# Side-chain swaps in a minibinder against a GNAT acetyltransferase

This site poses a mixed chemical problem: it combines a strand edge that offers backbone hydrogen bonds, a helix face with exposed nonpolar side chains, and a rim of charged groups. A binder has to cover the greasy parts without leaving polar ones unpartnered. The target is an acetyltransferase (GNAT) domain-containing protein from Micrococcales.

Target sequence: MTAFRLRDATAQDADAASGLALRSKASWGYSAPFLEACRSELTFTSKQCSGGGMRIAEQHGRIIGFALVEPAGSEPELSALFVDPEHMGRGVGHALLVDALGAARRLGLHRLFLDSDPGAEPFYRRHGAWRVGETPSGSVAGRVIPRLCFDLARIETSQGAGPTA

Starting minibinder, 81 residues: MYFIALLKEDEDTLIFIFEDDGKYYALEYRSGNETYVYADAEVERDEDGDYRVRIRDEDGEEEEIIVKAEHIFDFEYFFLQ

Predicted complex (target, then binder):
């Protein structure tokens, strides 16, 4: 049982984040050809890392997970959430999600969308997401994946719903 | 699973508590955009309605944080049906 911290990503995190995303995706049991087809979606650039929307989970100086929020456009997205397979089951994914939803709300967003790996859909739904449709896979022609949404407008401050100090 | 936003009595530090798969976690937001996450937090509410949060840091040192009832907020986005 250990503590870890969340921090903003820097441009120097790009290779580690990309390597982690690939390892995490591979841990779901996908074939090597499928993973190769997904490689471009699992590669994160220095610009994405330094753009202000990526948060790194870190323990003992090593990256153990990350999430990327891309707030622009009519359907702002949680574009990535990955956890190192060796650190799964320790609350890293949940902490990254809570942090991402909080950040999106502080930006004034009403909804946050994501395209979920089918294997991850139960995780997001358990945490309040609902399915709004399907979207074509960016990597595998003919494949569709669930599109989910979080309703950030349901998040109330202490003035709206809870006890206040 | 739920969030409770708690303030330390003598600091402007927010503590979020969530539950996942039977375990409690505490997220401590401090200035400078760092967030500390404590796995296996122990959370109790005493007879006065105050929260007692016991955590372990990276070195395994235990700390107890007491948050007075008047400093408690609820974030309900995970509690809405």
């Amino acid at each position: 049982m250990t503590a870890f911290r969340l921090r903003d990503a820097t441009a120097q995190d790009a290779d580690a984040a990309s390597g982690l995303a690939l390892r995490s995706k591979a841990s779901w049991g996908y074939s090597a050809p499928f993973l190769e087809a997904c490689r471009s979606e699992l590669t994160f650039t220095s610009k994405q890392c330094s753009g202000g929307g990526m948060r790194i989970a870190e323990q003992h100086g090593r990256i153990i997970g990350f999430a990327l929020v891309e707030p622009a456009g009519s359907e702002p997205e949680l574009s990535a959430l990955f956890v190192d397979p060796e650190h799964m089951g320790r609350g890293v994914g949940h902490a990254l999600l809570v942090d991402a939803l909080g950040a999106a709300r502080r930006l004034g967003l009403h909804r946050l969308f994501l395209d979920s790996d089918p294997g991850a859909e139960p995780f997001y739904r358990r945490h309040g997401a609902w399915r709004v449709g399907e979207t074509p896979s960016g990597s595998v022609a003919g494949r569709v994946i669930p599109r989910l949404c979080f309703d950030l407008a349901r998040i109330e401050t202490s003035q709206g719903a809870g006890p206040t100090a | 699973m739920y969030f409770i936003a708690l303030l330390k009595e003598d600091e402007d530090t927010l503590i979020f508590i969530f539950e996942d798969d039977g375990k409690y976690y505490a997220l401590e937001y401090r200035s400078g955009n760092e967030t500390y996450v404590y796995a296996d937090a122990e959370v109790e509410r005493d007879e006065d309605g105050d929260y007692r949060v016991r955590i372990r840091d990276e070195d395994g040192e235990e700390e107890e944080i007491i948050v007075k009832a008047e400093h408690i907020f609820d974030f309900e986005y995970f509690f809405l049906q």

Every structure and outcome here is a model's prediction about the interface, and none is a laboratory measurement. Each variant is built on and compared with the baseline, the best design up to that point.

## E58M + F73M

Both swaps fall in binder loops. Glu58 rests against target Ala3, while Phe73 only grazes Ser158, Thr164 and Ala165 in the target's tail. Predicted binding is stronger, and the variant becomes the baseline.

The binder shifts, with Met58 reaching target Phe4 as well as Ala3 and Met73 making no lasting contact. An uncharged side chain plausibly suits that nonpolar spot, though neither swap is tested alone.

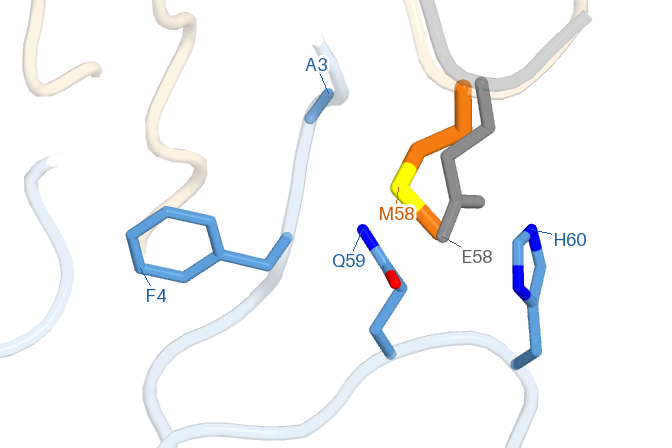
E58M beside target Ala3, Phe4, Gln59 and His60, with the old side chain gray, the new one orange and target residues blue. Throughout, dashed lines are the polar contacts of just the one model drawn; only those that persist from model to model count as bonds in the text.

## A39L

Binder Ala39, in the loop after the fourth strand, scarcely reaches target Met1, Thr2 and Arg90. The modelled interaction gets much stronger, so the swap is carried forward.

In an adjusted pose, Leu39 nestles against target Thr2, Phe4, Arg90 and Gly91 and forms a backbone hydrogen bond with Thr2. Binder Arg56 and Asp57 also engage Thr2. Leucine probably fills space that alanine leaves empty, helping to extend the strand pairing.

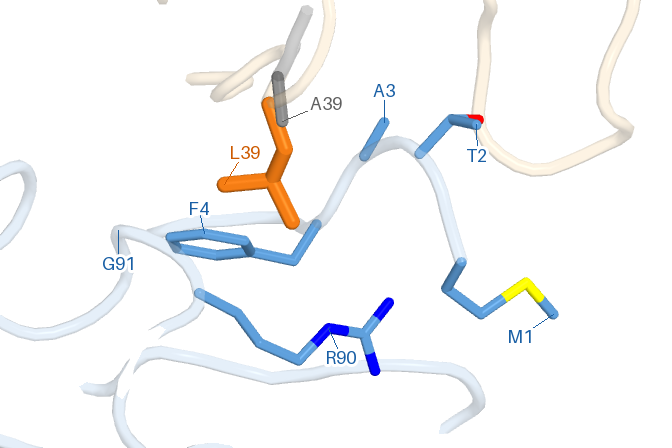
A39L with target Met1, Thr2, Ala3, Phe4, Arg90 and Gly91.

## M1Y

The binder's first residue, Met1, lies against target His127. With tyrosine there, predicted binding is about the same, and the baseline stays.

Tyr1 finds no stable partner, and binder Leu27 loses touch with target Val98. The His127 contact appears to be dispensable.

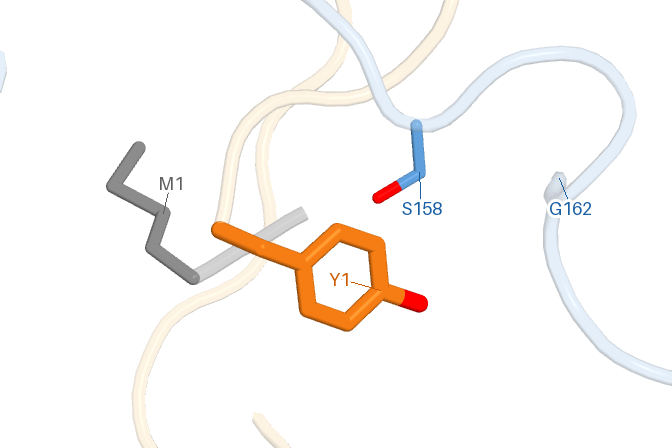
M1Y near target Ser158 and Gly162, with the old binder overlaid on the new pose.

## R56N

Arg56, on the binder's sixth strand, leans on target Thr2. The calculation has no real preference, so arginine remains.

Asn56 keeps the contact, which suggests that it needs neither a long side chain nor a positive charge.

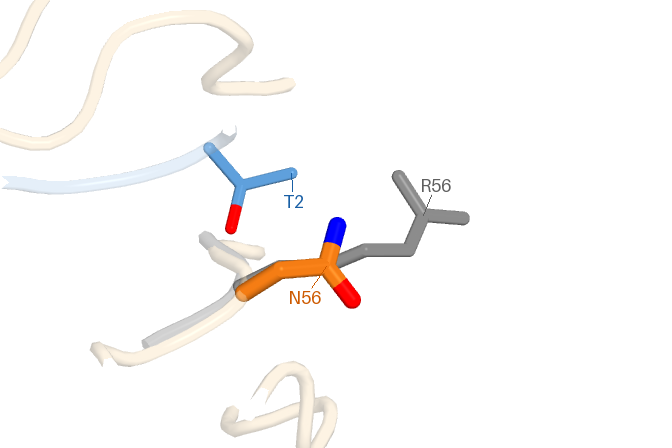
R56N next to target Thr2.

## L27I + Y29F

These residues on the binder's third strand face the target helix: Leu27 touches Val98, and Tyr29 hydrogen-bonds to Asp99. The variant is expected to be a much weaker binder and is dropped.

The pose moves, and both new side chains only skim their partners. Phenylalanine lacks the hydroxyl needed to bond with Asp99, a plausible cause, although this pair alone cannot separate the swaps.

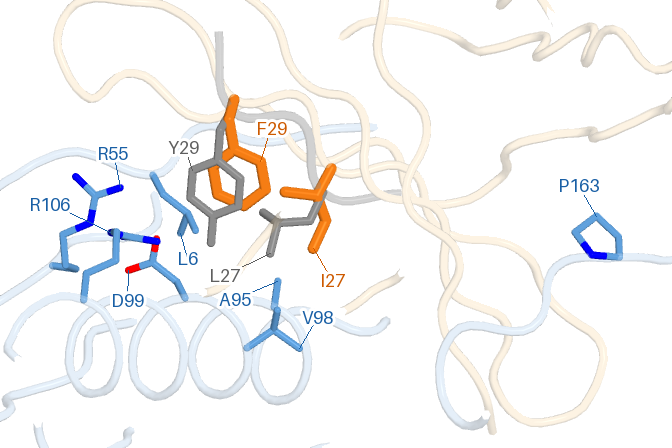
L27I + Y29F among target residues including Ala95, Val98 and Asp99.

## M1F

Binder Met1, which meets target His127, now becomes phenylalanine. The modelled interaction is essentially unchanged, and methionine is retained.

Phe1 preserves the contact, but an aromatic ring seems to add nothing at this chain end.

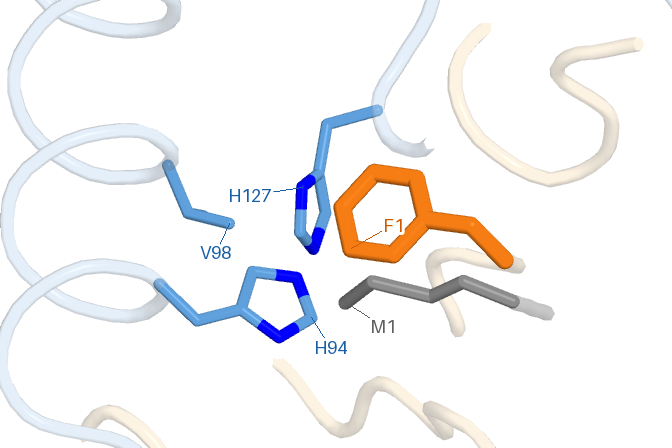
M1F with target His94, Val98 and His127.

## L39F

Binder Leu39 sits among target Thr2, Phe4, Arg90 and Gly91, with its backbone bonded to Thr2. The calculation strongly disfavors phenylalanine, and leucine stays.

Phe39 keeps all those contacts and adds target Met1, while binder Leu27 loses target Val98. The local contacts do not explain the drop. Since leucine outperforms both alanine and phenylalanine, the space may suit a medium, branched side chain better than a broad, rigid ring.

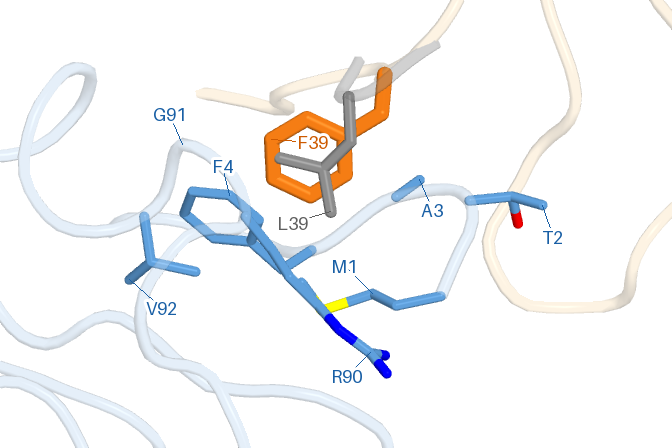
L39F surrounded by target Met1 through Phe4 and Arg90 through Val92.

## M58V

In the baseline, binder Met58 touches target Ala3, Phe4 and Gln59. Predicted binding holds level with valine, and the swap is not adopted.

Val58 gives up Gln59 but still covers Ala3 and Phe4, so a short nonpolar side chain appears sufficient.

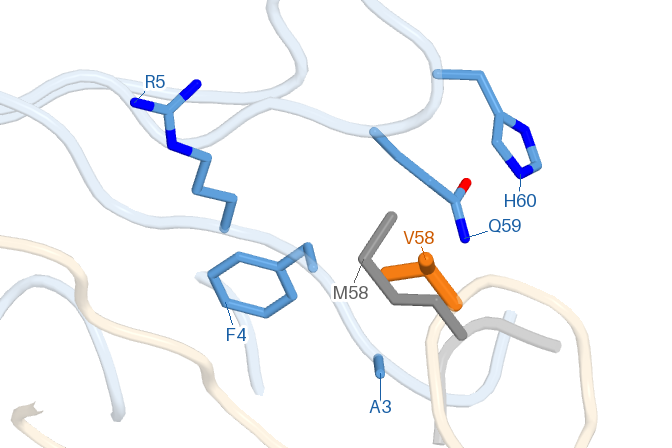
M58V beside target Ala3, Phe4, Arg5, Gln59 and His60.

## M1R + F18Y

Binder Met1 contacts target His127, and Phe18, on the second strand, covers target His94, Ala95 and Val98. This variant is expected to bind about as well as the baseline, which stands.

Arg1 still meets His127. Tyr18 stays on His94 and Val98 and hydrogen-bonds to the Ala95 backbone, while binder Tyr25 loses target Gly91. The new bond may only repay the cost of taking a hydroxyl out of water.

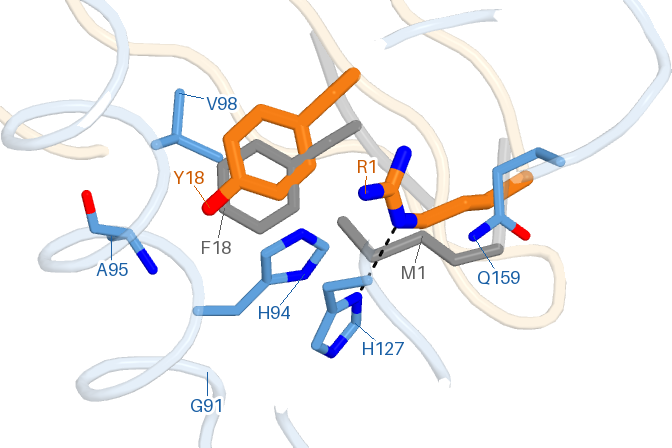
F18Y + M1R with target residues including His94, Ala95, Val98 and His127.

## L27I + T35A + R56I

Binder Leu27 touches target Val98, and Arg56 touches target Thr2. Thr35, on the fourth strand, pairs with target Leu6 through the backbone and hydrogen-bonds to target Arg55. The calculation favors the combination, making it the new baseline.

After a shift in pose, Ile27 and Ile56 keep their predecessors' partners. Ala35 retains the Leu6 pairing without the Arg55 bond, and the backbone of binder Asn33 picks up Arg55. No single swap can be credited. Still, Ile27 is tolerated here, pointing to Y29F as the likelier culprit in the earlier pair.

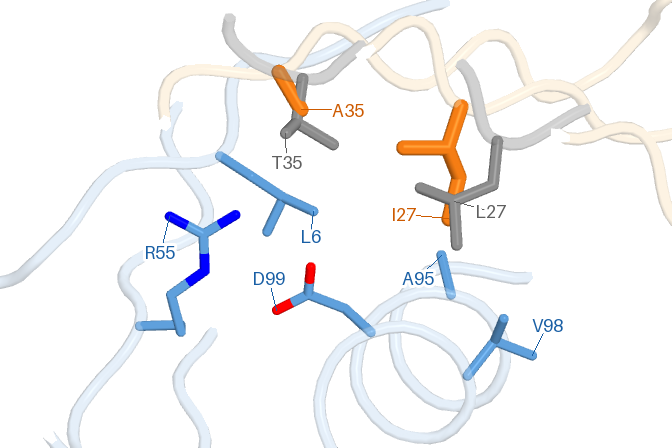
T35A and L27I with target Leu6, Arg55, Ala95, Val98 and Asp99.

## D20A

Asp20, on the binder's second strand, touches target His94 and forms a salt bridge with target Arg126. The modelled interaction neither strengthens nor weakens appreciably, so aspartate is kept.

Ala20 remains against His94, while neighboring binder Asp21 takes over the salt bridge and hydrogen-bonds to His94. That substitution probably masks the loss.

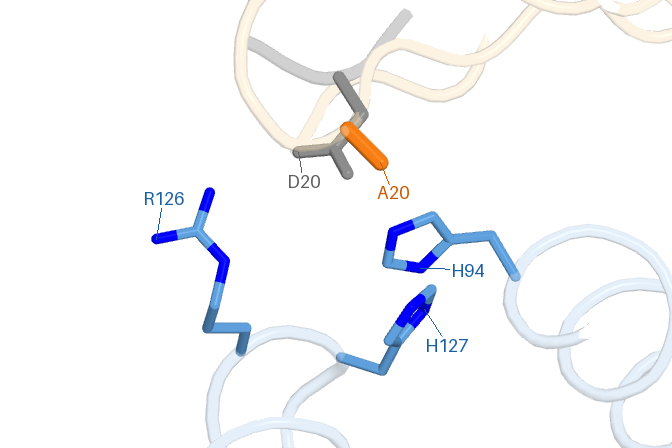
D20A near target His94, Arg126 and His127.

## Y2N

From the binder's first strand, Tyr2 hydrogen-bonds to the backbone of target Gly162 and lies against Pro163. The asparagine variant is expected to be a stronger binder and takes over as the baseline.

Asn2 has no persistent target contact. However, binder Met1 gains target Val98, and binder Phe3 gains target Ile155 and Glu156. Releasing the target's tail may let these neighbors settle more closely.

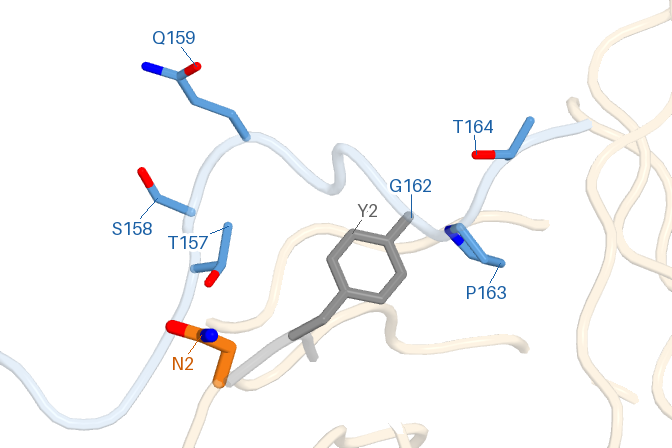
Y2N alongside target tail residues including Gly162 and Pro163.

## F3R

Next along that strand, binder Phe3 contacts target Val98, Ile155 and Glu156. Predicted binding is weaker with arginine, and the swap is discarded.

The binder repositions, Arg3 merely brushes target Gln159, and binder Met1 leaves target Val98. A charged side chain is likely a poor cover for valine and isoleucine, even with a glutamate nearby.

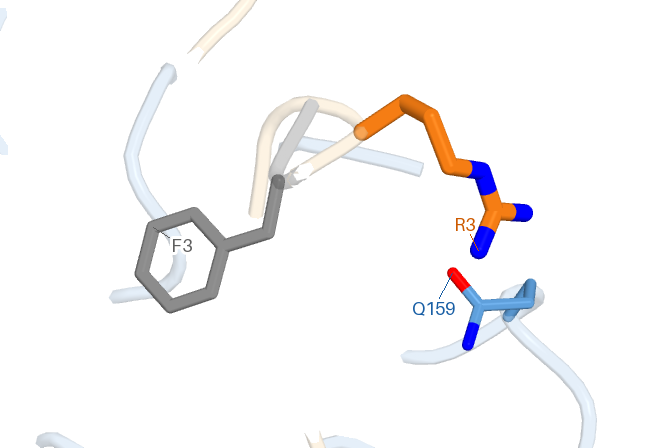
F3R near target Gln159, with the old binder overlaid on the new pose.

## F18W + N33H + E76R

Binder Phe18 covers target His94, Ala95 and Val98, and loop residue Asn33 bonds to target Asp8 and Arg55. Glu76, in the binder's helix, forms a salt bridge with target Arg105 but also lies near the like-charged Glu156. The modelled interaction gets weaker, leaving the baseline in place.

His33 preserves the loop's contacts, and Trp18 adds a hydrogen bond to His94. Arg76 has no steady partner, and binder Met1 and Ile27 both lose target Val98. The broken salt bridge or crowding by tryptophan could be responsible.

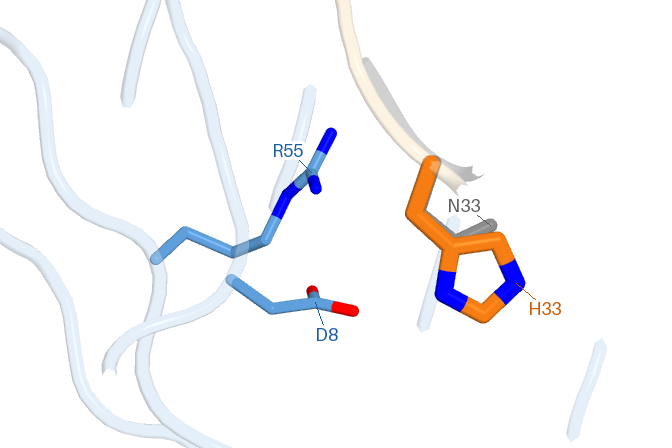
N33H with target Asp8 and Arg55.

## N33S

Binder Asn33 rests on and hydrogen-bonds to target Asp8, while its backbone bonds to target Arg55. Serine makes little difference to predicted binding and is not carried forward.

Ser33 keeps both bonds despite less surface contact, suggesting that a small polar residue is enough.

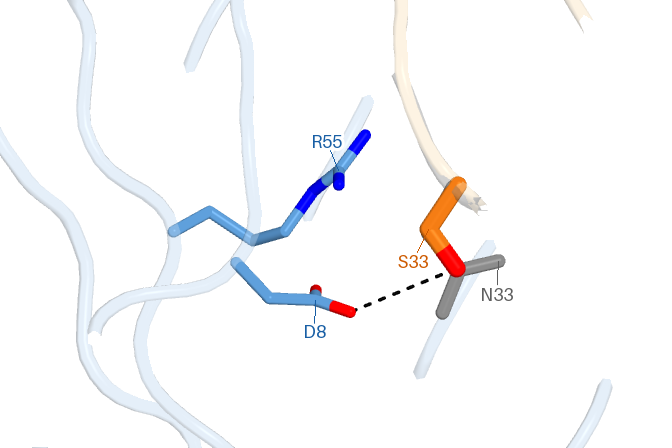
N33S with target Asp8 and Arg55.

## N2L + I4Q + M73L

Binder Asn2 and Met73 have no stable target contacts, and Ile4 only grazes target Ala161, Gly162 and Pro163. The variant is disfavored by the calculation and set aside.

None of the new residues engages the target. Yet binder Met1 loses target Val98 and His127, and binder Phe3 loses target Glu156. The effect seems indirect, perhaps through the seating of the first strand, and cannot be assigned to one swap.

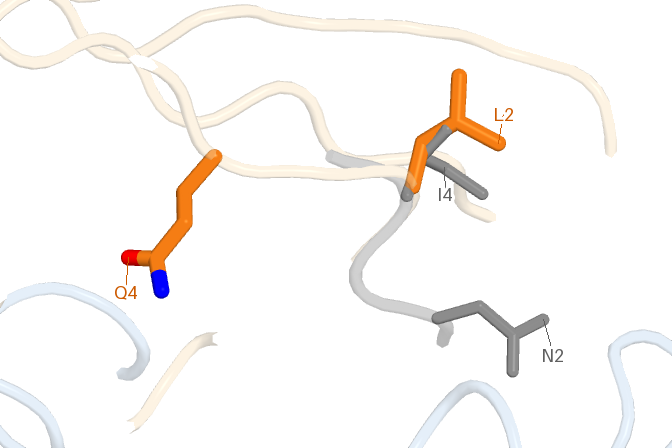
N2L and I4Q, with the old binder overlaid on the new pose and no target residue close enough to draw.

## The final design

The best design overall is the Y2N variant, carrying Y2N + L27I + T35A + A39L + R56I + E58M + F73M. Its modelled interface is confident, and its predicted binding is much stronger than that of the starting design.

Final sequence: MNFIALLKEDEDTLIFIFEDDGKYYAIEYRSGNEAYVYLDAEVERDEDGDYRVRIIDMDGEEEEIIVKAEHIMDFEYFFLQ

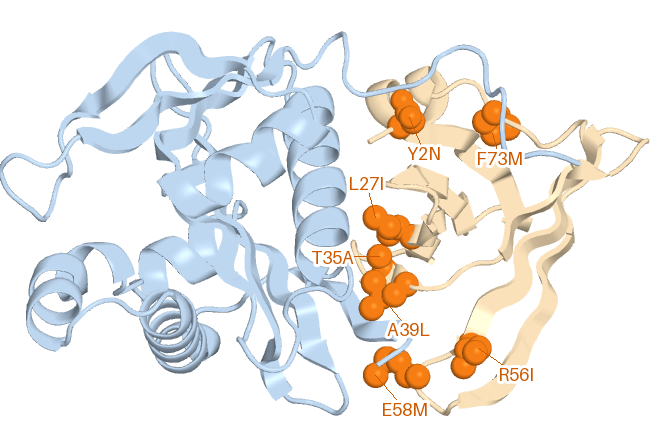
The final complex, with the target pale blue, the binder pale orange and side chains that differ from the start as orange spheres.

## What this target wants from a binder

The predictions favor backbone pairing of binder positions 35, 37 and 39 with target Leu6, Phe4 and Thr2. Position 39 is sensitive to size, with leucine far ahead of alanine and phenylalanine. Nearby, methionine and valine serve equally at 58.

On the target helix, the favored design covers Val98 with nonpolar Phe3, Phe18 and Ile27. It also keeps the Tyr29 hydroxyl for target Asp99 and Glu76 for target Arg105, although the evidence for both comes from combined swaps. Binder positions 1, 20, 33 and 56 tolerate the single swaps tried.

The calculations argue against arginine at binder position 3, phenylalanine at 39 and, less certainly, removing the hydroxyl at 29. They also prefer asparagine to tyrosine at position 2, so extra contact with the target's tail is not necessarily worth having.